Side-chain swaps in a minibinder against a bacterial acyltransferase

A loop phenylalanine was the only aromatic residue at the binding site on this bacterial acyltransferase, where it lay beside short strands rich in isoleucine. The binder was a miniprotein of 87 residues. All structures and effects on binding were computed, not measured, and may be mistaken.

Target sequence: MTIDCFERIAIGEGVFISKNVTIRDSDNHLMCYDGYEKTKPIMISDHVWIGMNVTILKGVTIGEGAVIAAGSVVTRDIPPHALGAGVPCRVIKTGIEWKDK

Starting binder: GNYLEIYNPREIEEELLKDDDVKILKTENVTLSDGSRYKITTVKKGDRIYIFISDLDDDDYDFIVLVFASEEEVKSRIKRILKLLNQ

A model of the two together, with the target as the first chain:
């Protein structure tokens, strides 16, 4: 697991993070457009399950009880109790629960 | 909930270097159950505690910095981040 913090990364309780996950709250270089922010904080809420080989990018909030499928690239917020998957990550199911056992 | 907050290590290091009122409270090495090895350095400045966690097996390692308002939860928060690092 790689945590590259340039501003702030917050991780809630009961979070499970699988192998080969990258969490990075900043770009490496600047892009030139209106409203660009190089660095934006990341929040991973309570009881989130992050699958293997997931990348979480700047400014993302992952809601409580969400699940991120393996191999996903998360570029936008994921609501609570949602299953997100893909590149870019999209919500494919809502109202889910998961248990650690 | 009770968040584990991680900060930019370079900014924290620069702040600490500008002040003579900085104390190293503890330095320890830990080996996790997956065999990974980390160095944990506990630093106090004023009322704040800073925890630097470095990978002992990676020469290009960027370390994780935790910042606390008090000493009361330092031990439990170190345990949480080490659990996340244990693959």
């Amino acid at each position: 697991m790689t945590i590259d913090c340039f501003e702030r990364i917050a991780i809630g309780e009961g979070v499970f993070i699988s192998k080969n996950v990258t969490i990075r709250d900043s770009d490496n270089h600047l892009m030139c457009y209106d409203g660009y922010e190089k660095t934006k904080p990341i929040m991973i809420s309570d009881h989130v399950w992050i699958g293997m080989n997931v990348t979480i990018l700047k400014g993302v909030t992952i809601g409580e009880g969400a699940v991120i499928a393996a191999g996903s690239v998360v570029t936008r917020d994921i609501p609570p109790h949602a299953l997100g998957a893909g590149v870019p990550c999209r919500v494919i199911k809502t109202g889910i629960e998961w248990k650690d056992k | 909930g009770n968040y584990l907050e991680i900060y930019n290590p370079r900014e924290i290091e620069e702040e600490l270097l500008k002040d003579d009122d900085v104390k190293i409270l503890k330095t320890e090495n830990v080996t996790l159950s997956d065999g990974s090895r980390y160095k944990i350095t506990t630093v106090k400045k004023g009322d704040r505690i800073y925890i630097f966690i470095s990978d002992l097996d990676d020469d290009d390692y960027d370390f994780i910095v935790l910042v606390f308002a008090s000493e009361e939860e330092v031990k439990s928060r170190i345990k949480r981040i080490l659990k996340l690092l244990n693959q």

In the starting model, the binder's first strand paired with a target strand through backbone hydrogen bonds, from L4 to target I11 and from I6 to target I9. Binder Y3 and N8 flanked this pairing, with N8 against the phenylalanine, target F6. The binder's second helix brought R80, L84 and L85 to the site. Each variant was compared with the template, the best design up to that point. Residues below belong to the binder unless marked as the target's.

1. The swaps L4->F and I6->E, both in the first strand, made predicted binding much weaker. The variant could not be placed reliably on the target. In the template, I6 rested against target I3, C5 and I9, and burying a carboxylate among these nonpolar groups would probably be costly, although F4 may also have contributed.

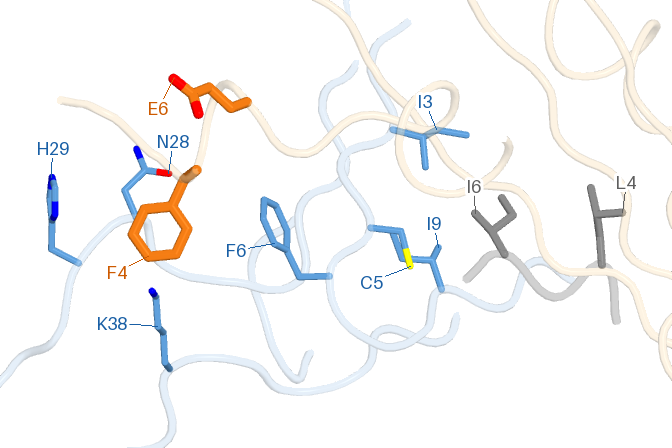
I6->E and L4->F are overlaid on the template's pose, with old side chains gray, new ones orange, and target residues, including I3, C5, F6 and I9, blue. Only one of the repeated predictions is pictured each time, with dashes for its possible hydrogen bonds; the description keeps to bonds found in a majority of the models.

2. With L4->Q and I6->M, the variant came out far behind in the prediction. Both positions had held the strand pairing, and no dependable binding arrangement emerged. Methionine is nonpolar but flexible and unbranched, so it may have supported the strand less well than isoleucine; its effect could not be separated from that of the polar glutamine.

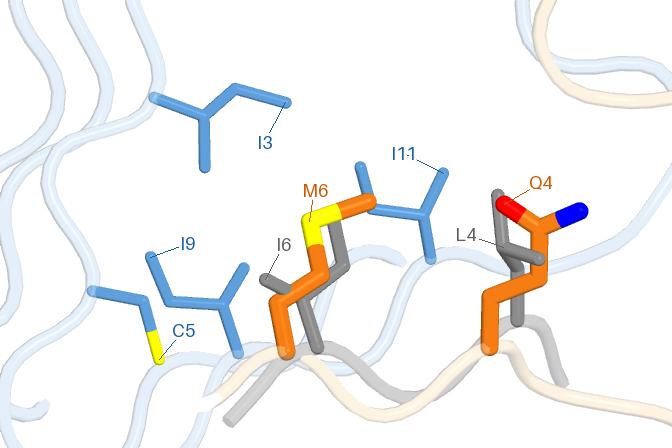
I6->M and L4->Q are shown with target I3, C5, I9 and I11.

3. Combining L4->Y with I6->T gave much weaker predicted binding. The binder's position on the target became uncertain. Threonine kept the beta-branching that suits a strand, but it was smaller than isoleucine and would have brought a hydroxyl to the nonpolar patch around target I3 and I9.

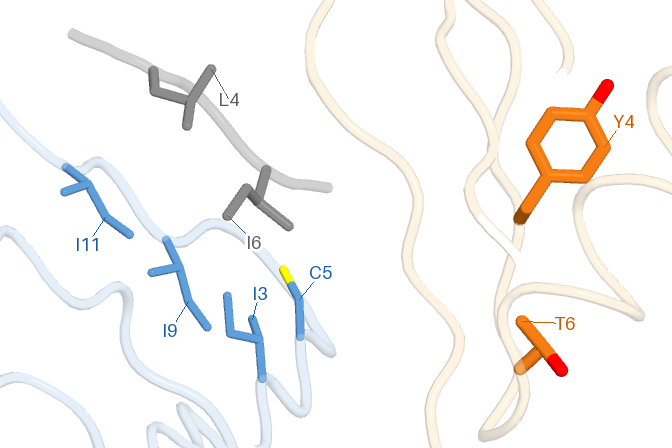
I6->T and L4->Y are overlaid on the template's pose beside target I3, C5, I9 and I11.

4. N2->K in the opening loop and L84->F in the second helix weakened predicted binding. K2 still lay against target E13, and F84 met target I11 and I17 as leucine had. Y61 gained contact with target I3, but L85 drew away from target M1 and Q87 lost its packing against target K19. The larger ring may have displaced the end of the helix.

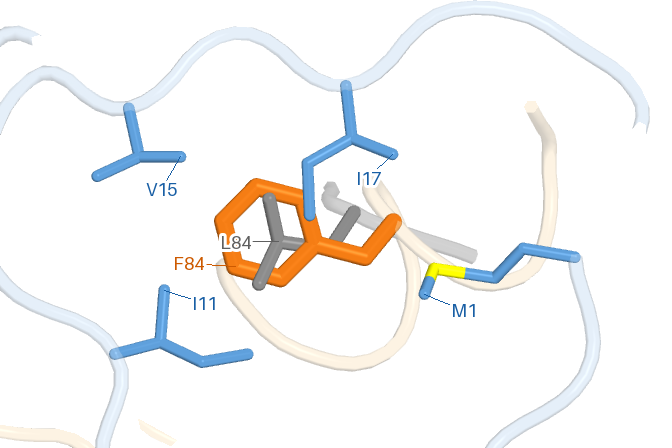
L84->F is shown with target M1, I11, V15 and I17.

5. The variant carrying R80->Y and Q87->L came out behind in the prediction. Arginine had donated hydrogen bonds to the backbone of target I11 and G12, whereas tyrosine only grazed that stretch. L87 settled against target I17, giving up glutamine's contact with target M1 and its hydrogen bond to the target K19 backbone. The new nonpolar contact apparently did not repay these losses.

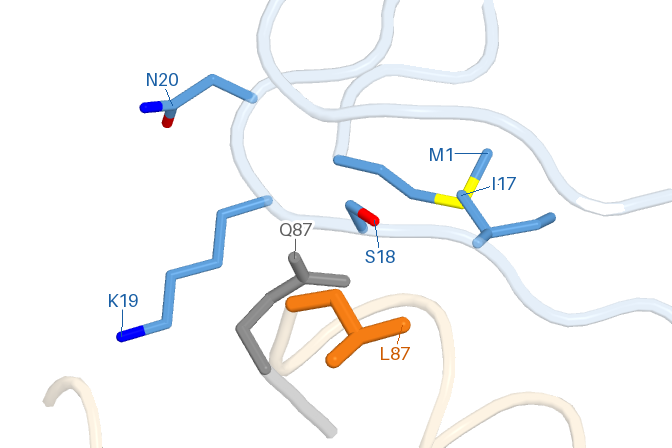
Q87->L is shown near target M1, I17, S18 and K19.

6. After N2->Y and Y3->F, predicted binding was weaker. Both new residues formed hydrogen bonds with target E13 through their backbones. However, F3 kept only the contacts with target A10, I11 and G12, losing target M43 and S45, and N8 lost its hydrogen bond to target F6. The hydroxyl of Y3 may have helped the ring span this surface.

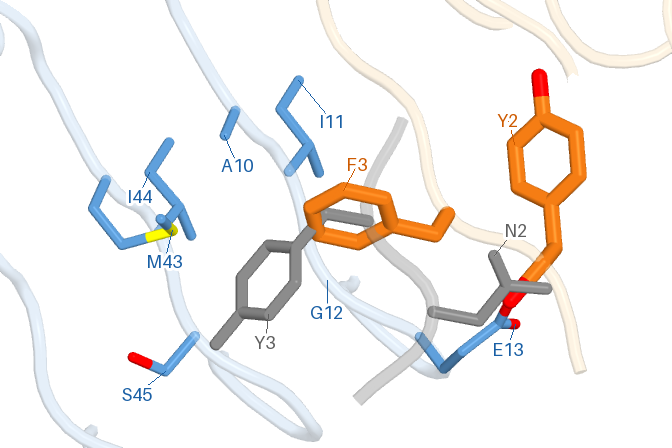
Y3->F and N2->Y appear with target A10, I11, G12, E13, M43 and S45.

7. After F63->R and Q87->N, predicted binding was stronger, and the variant became the template. Neither residue at loop position 63 contacted the target consistently. The shorter amide at 87 exchanged glutamine's contacts for a backbone pairing with target M1 and a hydrogen bond to the target I17 backbone. I6 also reached target I11, and the N2 backbone bonded to target E13. Asparagine may have seated the chain end better, although an indirect effect of R63 remained possible.

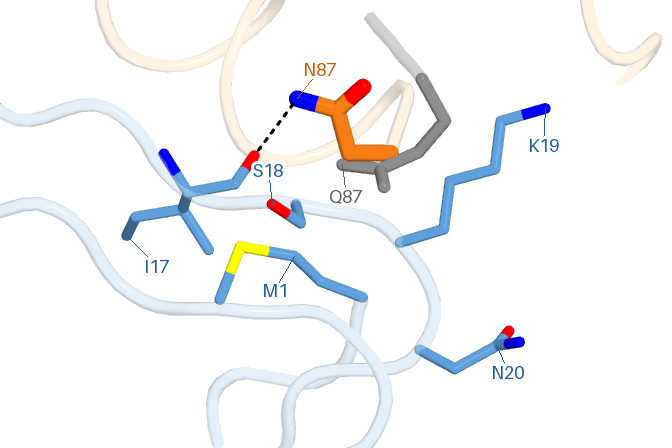
Q87->N is shown near target M1, I17, S18 and K19.

8. I6->V with R10->K put the variant far behind in the prediction. Valine preserved the strand pairing and the contacts with target C5 and I9 but, being a carbon shorter, no longer reached target I3 or I11. In the first helix, K10 lost arginine's faint contact with target F6. Backbone hydrogen bonds from G1 to target D46 and from N2 to target E13 also disappeared. Incomplete filling of the nonpolar patch was a plausible cause.

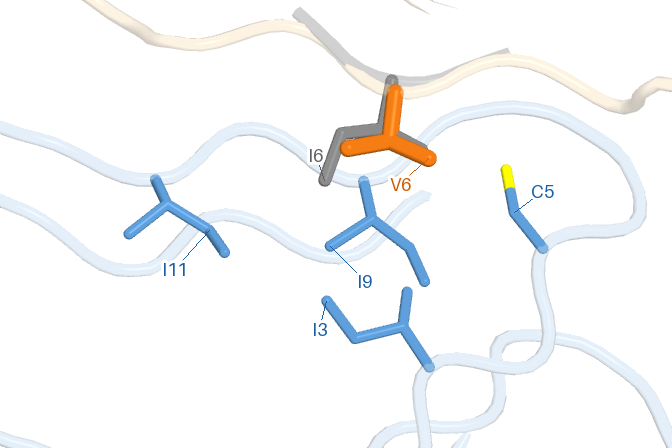
I6->V is shown among target I3, C5, I9 and I11.

9. The neighboring swaps L84->F and L85->S made predicted binding much weaker. No trustworthy model of the complex resulted. L84 had covered target I11 and I17, while L85 had only brushed target M1. Serine is polar and favors helices less than leucine, so it may have unsettled the helix just where a larger ring needed room.

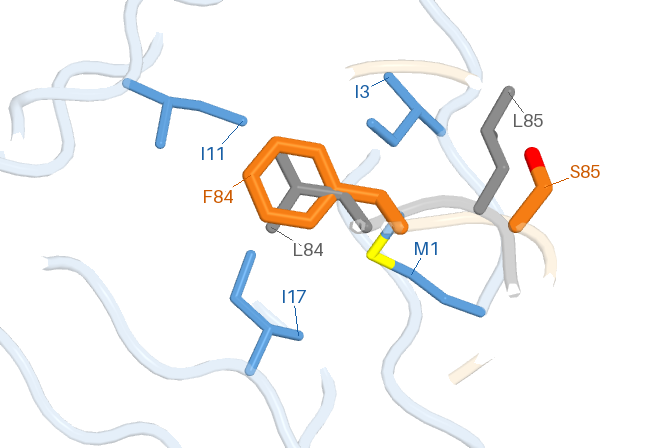
L84->F and L85->S appear with target M1, I3, I11 and I17.

10. With G1->A and L85->V, the variant fell far behind in the prediction. A1 lost glycine's backbone hydrogen bond to target D46, and V85 remained at the fringe of target M1. Y3 parted from target S45 and I6 from target I11, while gains included a salt bridge between R80 and target E13. Glycine's flexibility and leucine's suitability for a helix may both have mattered.

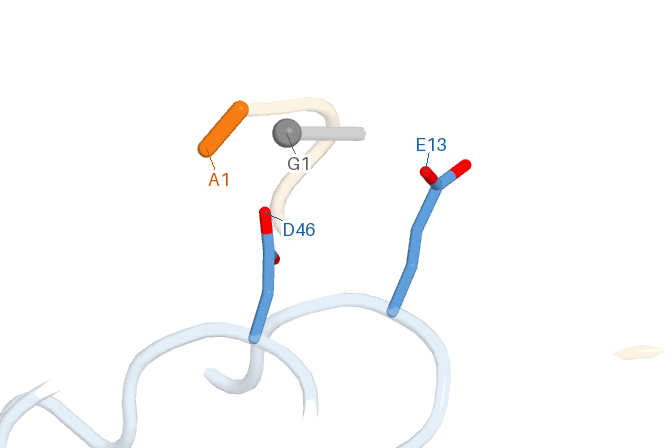
G1->A is shown with target E13 and D46.

11. Predicted binding was much weaker with I64->M and L84->M. The methionines kept the original partners, target I3 for strand position 64 and target I11 and I17 for position 84. Elsewhere, I6 lost target I11 and G1 lost its bond to target D46. These changes explained the size of the drop poorly, though flexible side chains generally cost more to immobilize than branched ones.

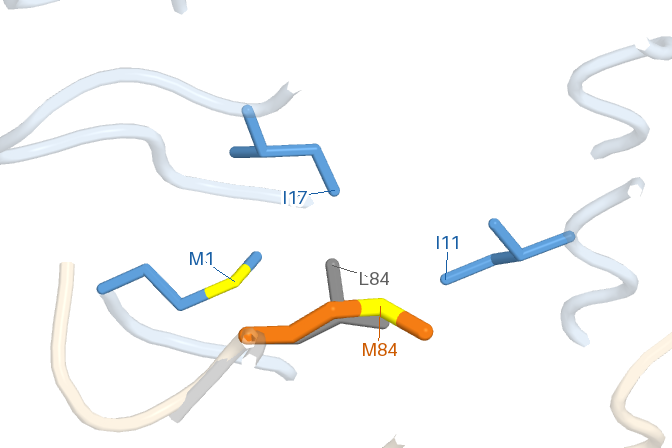
L84->M is shown beside target M1, I11 and I17.

12. Pairing Y3->F with I6->V left the variant behind in the prediction. Without the hydroxyl, F3 lost target S45, although here it retained target M43. V6 again fell short of target I3 and I11. Each swap trimmed a side chain and reduced the surface it covered, which suggested that the original lengths were useful.

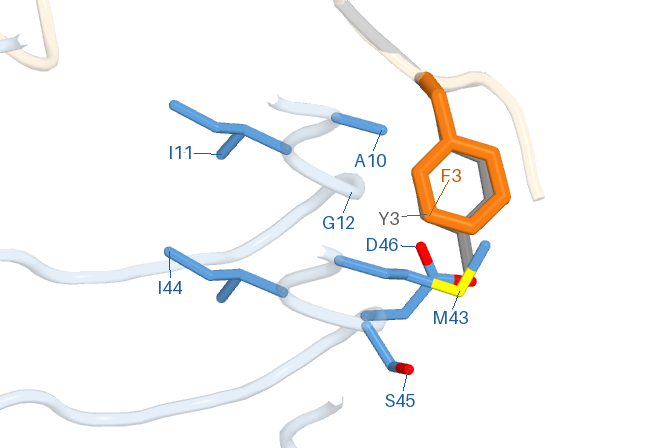
Y3->F is shown with target A10, I11, G12, M43 and S45.

13. E5->Y and I6->P, adjacent in the first strand, gave much weaker predicted binding. The model offered no reliable placement for the binder. E5 had only skimmed target R8, I9 and A10, but I6 had bonded to the target I9 backbone. Proline lacks an amide hydrogen and distorts strands, so it probably disrupted that pairing.

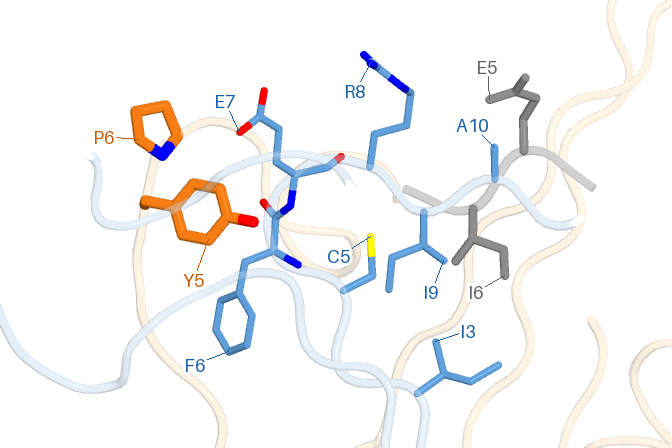
I6->P and E5->Y are overlaid on the template's pose near target I3, C5, R8, I9 and A10.

14. The variant with I6->A and R10->Y came out far behind in the prediction. Alanine kept the backbone bond to target I9, but its methyl group reached only target C5. Y10 found no lasting partner in place of arginine's light contact with target F6. As with valine, the result suggested that strand pairing needed support from a side chain large enough to fill the patch.

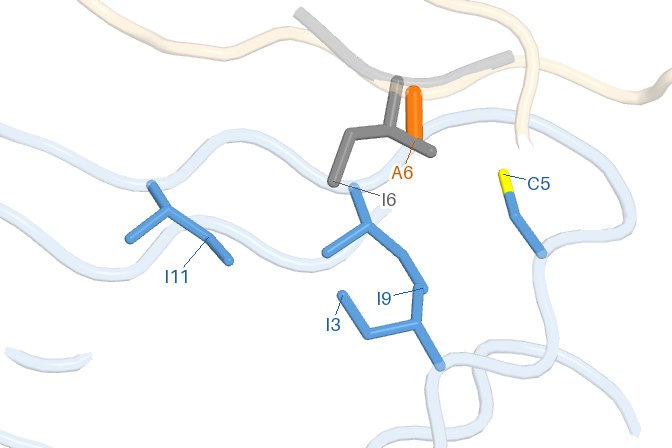
I6->A is shown among target I3, C5, I9 and I11.

15. G1->N together with L4->W greatly weakened predicted binding. The bound arrangement could not be established. G1 and L4 had engaged target D46 and I11, respectively, through backbone atoms, so lost side-chain contacts offered no explanation. A bulky indole or a less flexible chain end may have hindered the strand's approach.

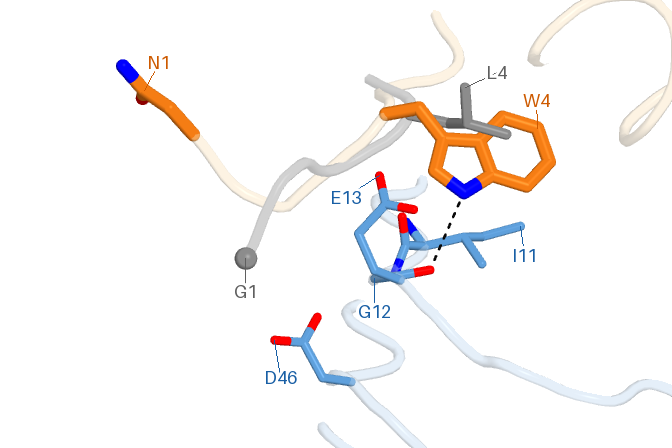
L4->W and G1->N appear with target I11, G12, E13 and D46.

16. With Y3->V and L84->W, predicted binding was much weaker. Valine touched only target A10, where tyrosine had also covered target I11, G12, M43 and S45. W84 kept target I11 and I17 and added target M1, while I6 lost target I11. The extra bulk on the helix apparently failed to offset the missing ring, and may itself have been unfavorable.

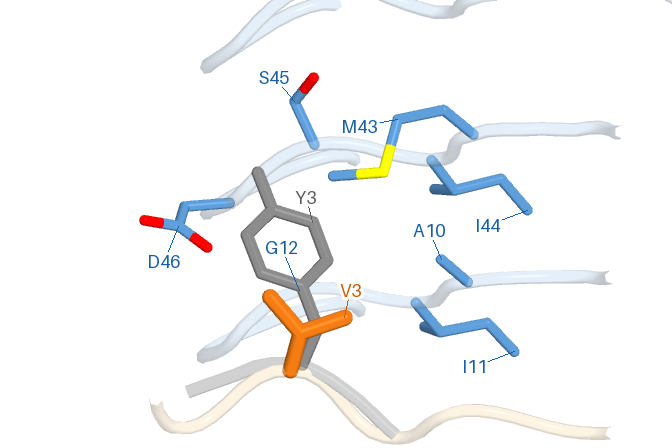
Y3->V is shown with target A10, I11, G12, M43 and S45.

17. The loop swaps Y3->H and D62->W placed the variant far behind in the prediction. Of tyrosine's partners, histidine retained only target G12. D62 had lain at the edge of target M1, T2 and I3, and tryptophan made no persistent contact there. The smaller, more polar ring at position 3 probably suited the largely nonpolar surface less well.

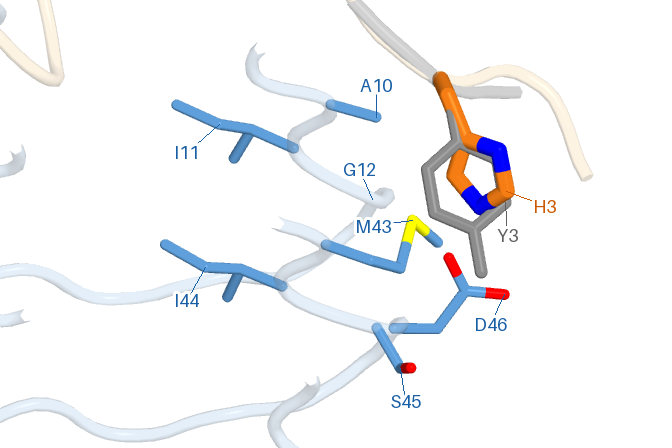
Y3->H is shown with target A10, I11, G12, M43 and S45.

18. The swaps Y7->V and L84->I placed the variant ahead in the prediction, and both were carried into the template. Y7 had leaned on target R8; valine only brushed target C5 and E7, and E5 took up the contact with target R8. I84 kept target I11 and exchanged target I17 for target M1. Removing the ring may have let glutamate approach the arginine, or isoleucine may have fitted better. The gain came despite the loss of the G1 and N2 backbone bonds and of the I6 contact with target I11, so those losses alone probably did not explain the earlier declines.

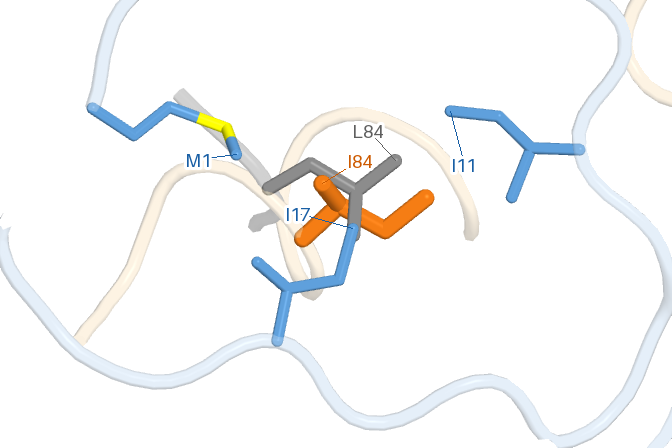
L84->I is shown beside target M1, I11 and I17.

19. G1->Y and L4->I made predicted binding much weaker. Tyrosine lost glycine's marginal contact with target D46, and I4 kept the backbone bond to target I11. The contacts did not account for so large an effect.

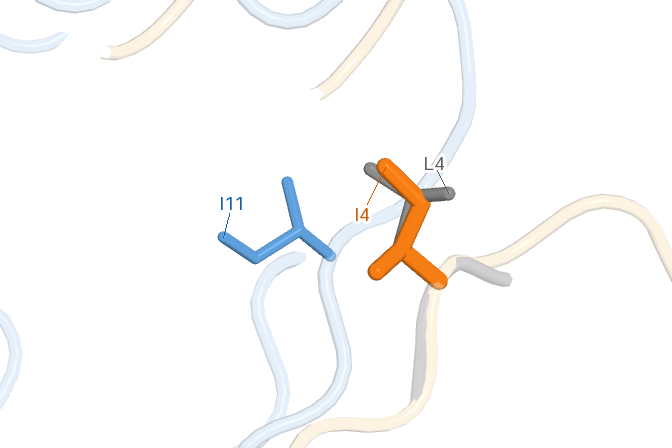
L4->I is shown with target I11.

The best design overall was variant 18, which carried Y7->V, F63->R, L84->I and Q87->N. Its predicted binding was much stronger than that of the starting binder, and its interface was modelled with confidence.

Final binder: GNYLEIVNPREIEEELLKDDDVKILKTENVTLSDGSRYKITTVKKGDRIYIFISDLDDDDYDRIVLVFASEEEVKSRIKRILKILNN

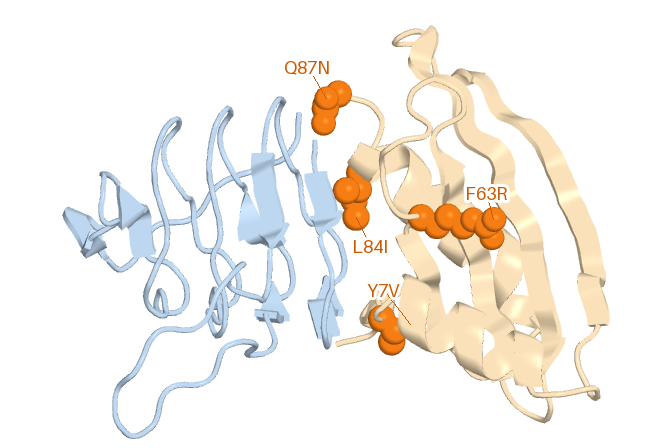
The whole final complex is shown with the target pale blue, the binder pale orange, and side chains that differ from the start as orange spheres.

The predictions favored a binder that paired its strand with target I9 and I11 and covered the adjacent nonpolar surface with closely fitting side chains. Because swaps came in pairs, the preferences at single positions remained inferences. Isoleucine suited position 6, against target I3, C5 and I9, and tyrosine suited position 3, across target A10, I11, G12 and M43. Every variant that replaced L4 or G1 fell far behind in the prediction. Branched aliphatic residues were favored at 64, 84 and 85, facing target I3, I11 and M1.

Polar groups completed the final modelled interface. N2 bonded to target E13, E5 formed a salt bridge with target R8, and N8 and R80 bonded to the target backbone at F6 and at I11 and G12, respectively. N87 now lay against target S18 and K19 and bonded to the backbone of the former. The predictions argued against proline or shorter, polar or unbranched residues at 6, smaller side chains at 3, aromatic residues or methionine at 84, and swaps that gave up the hydrogen bonds at 80 and 87.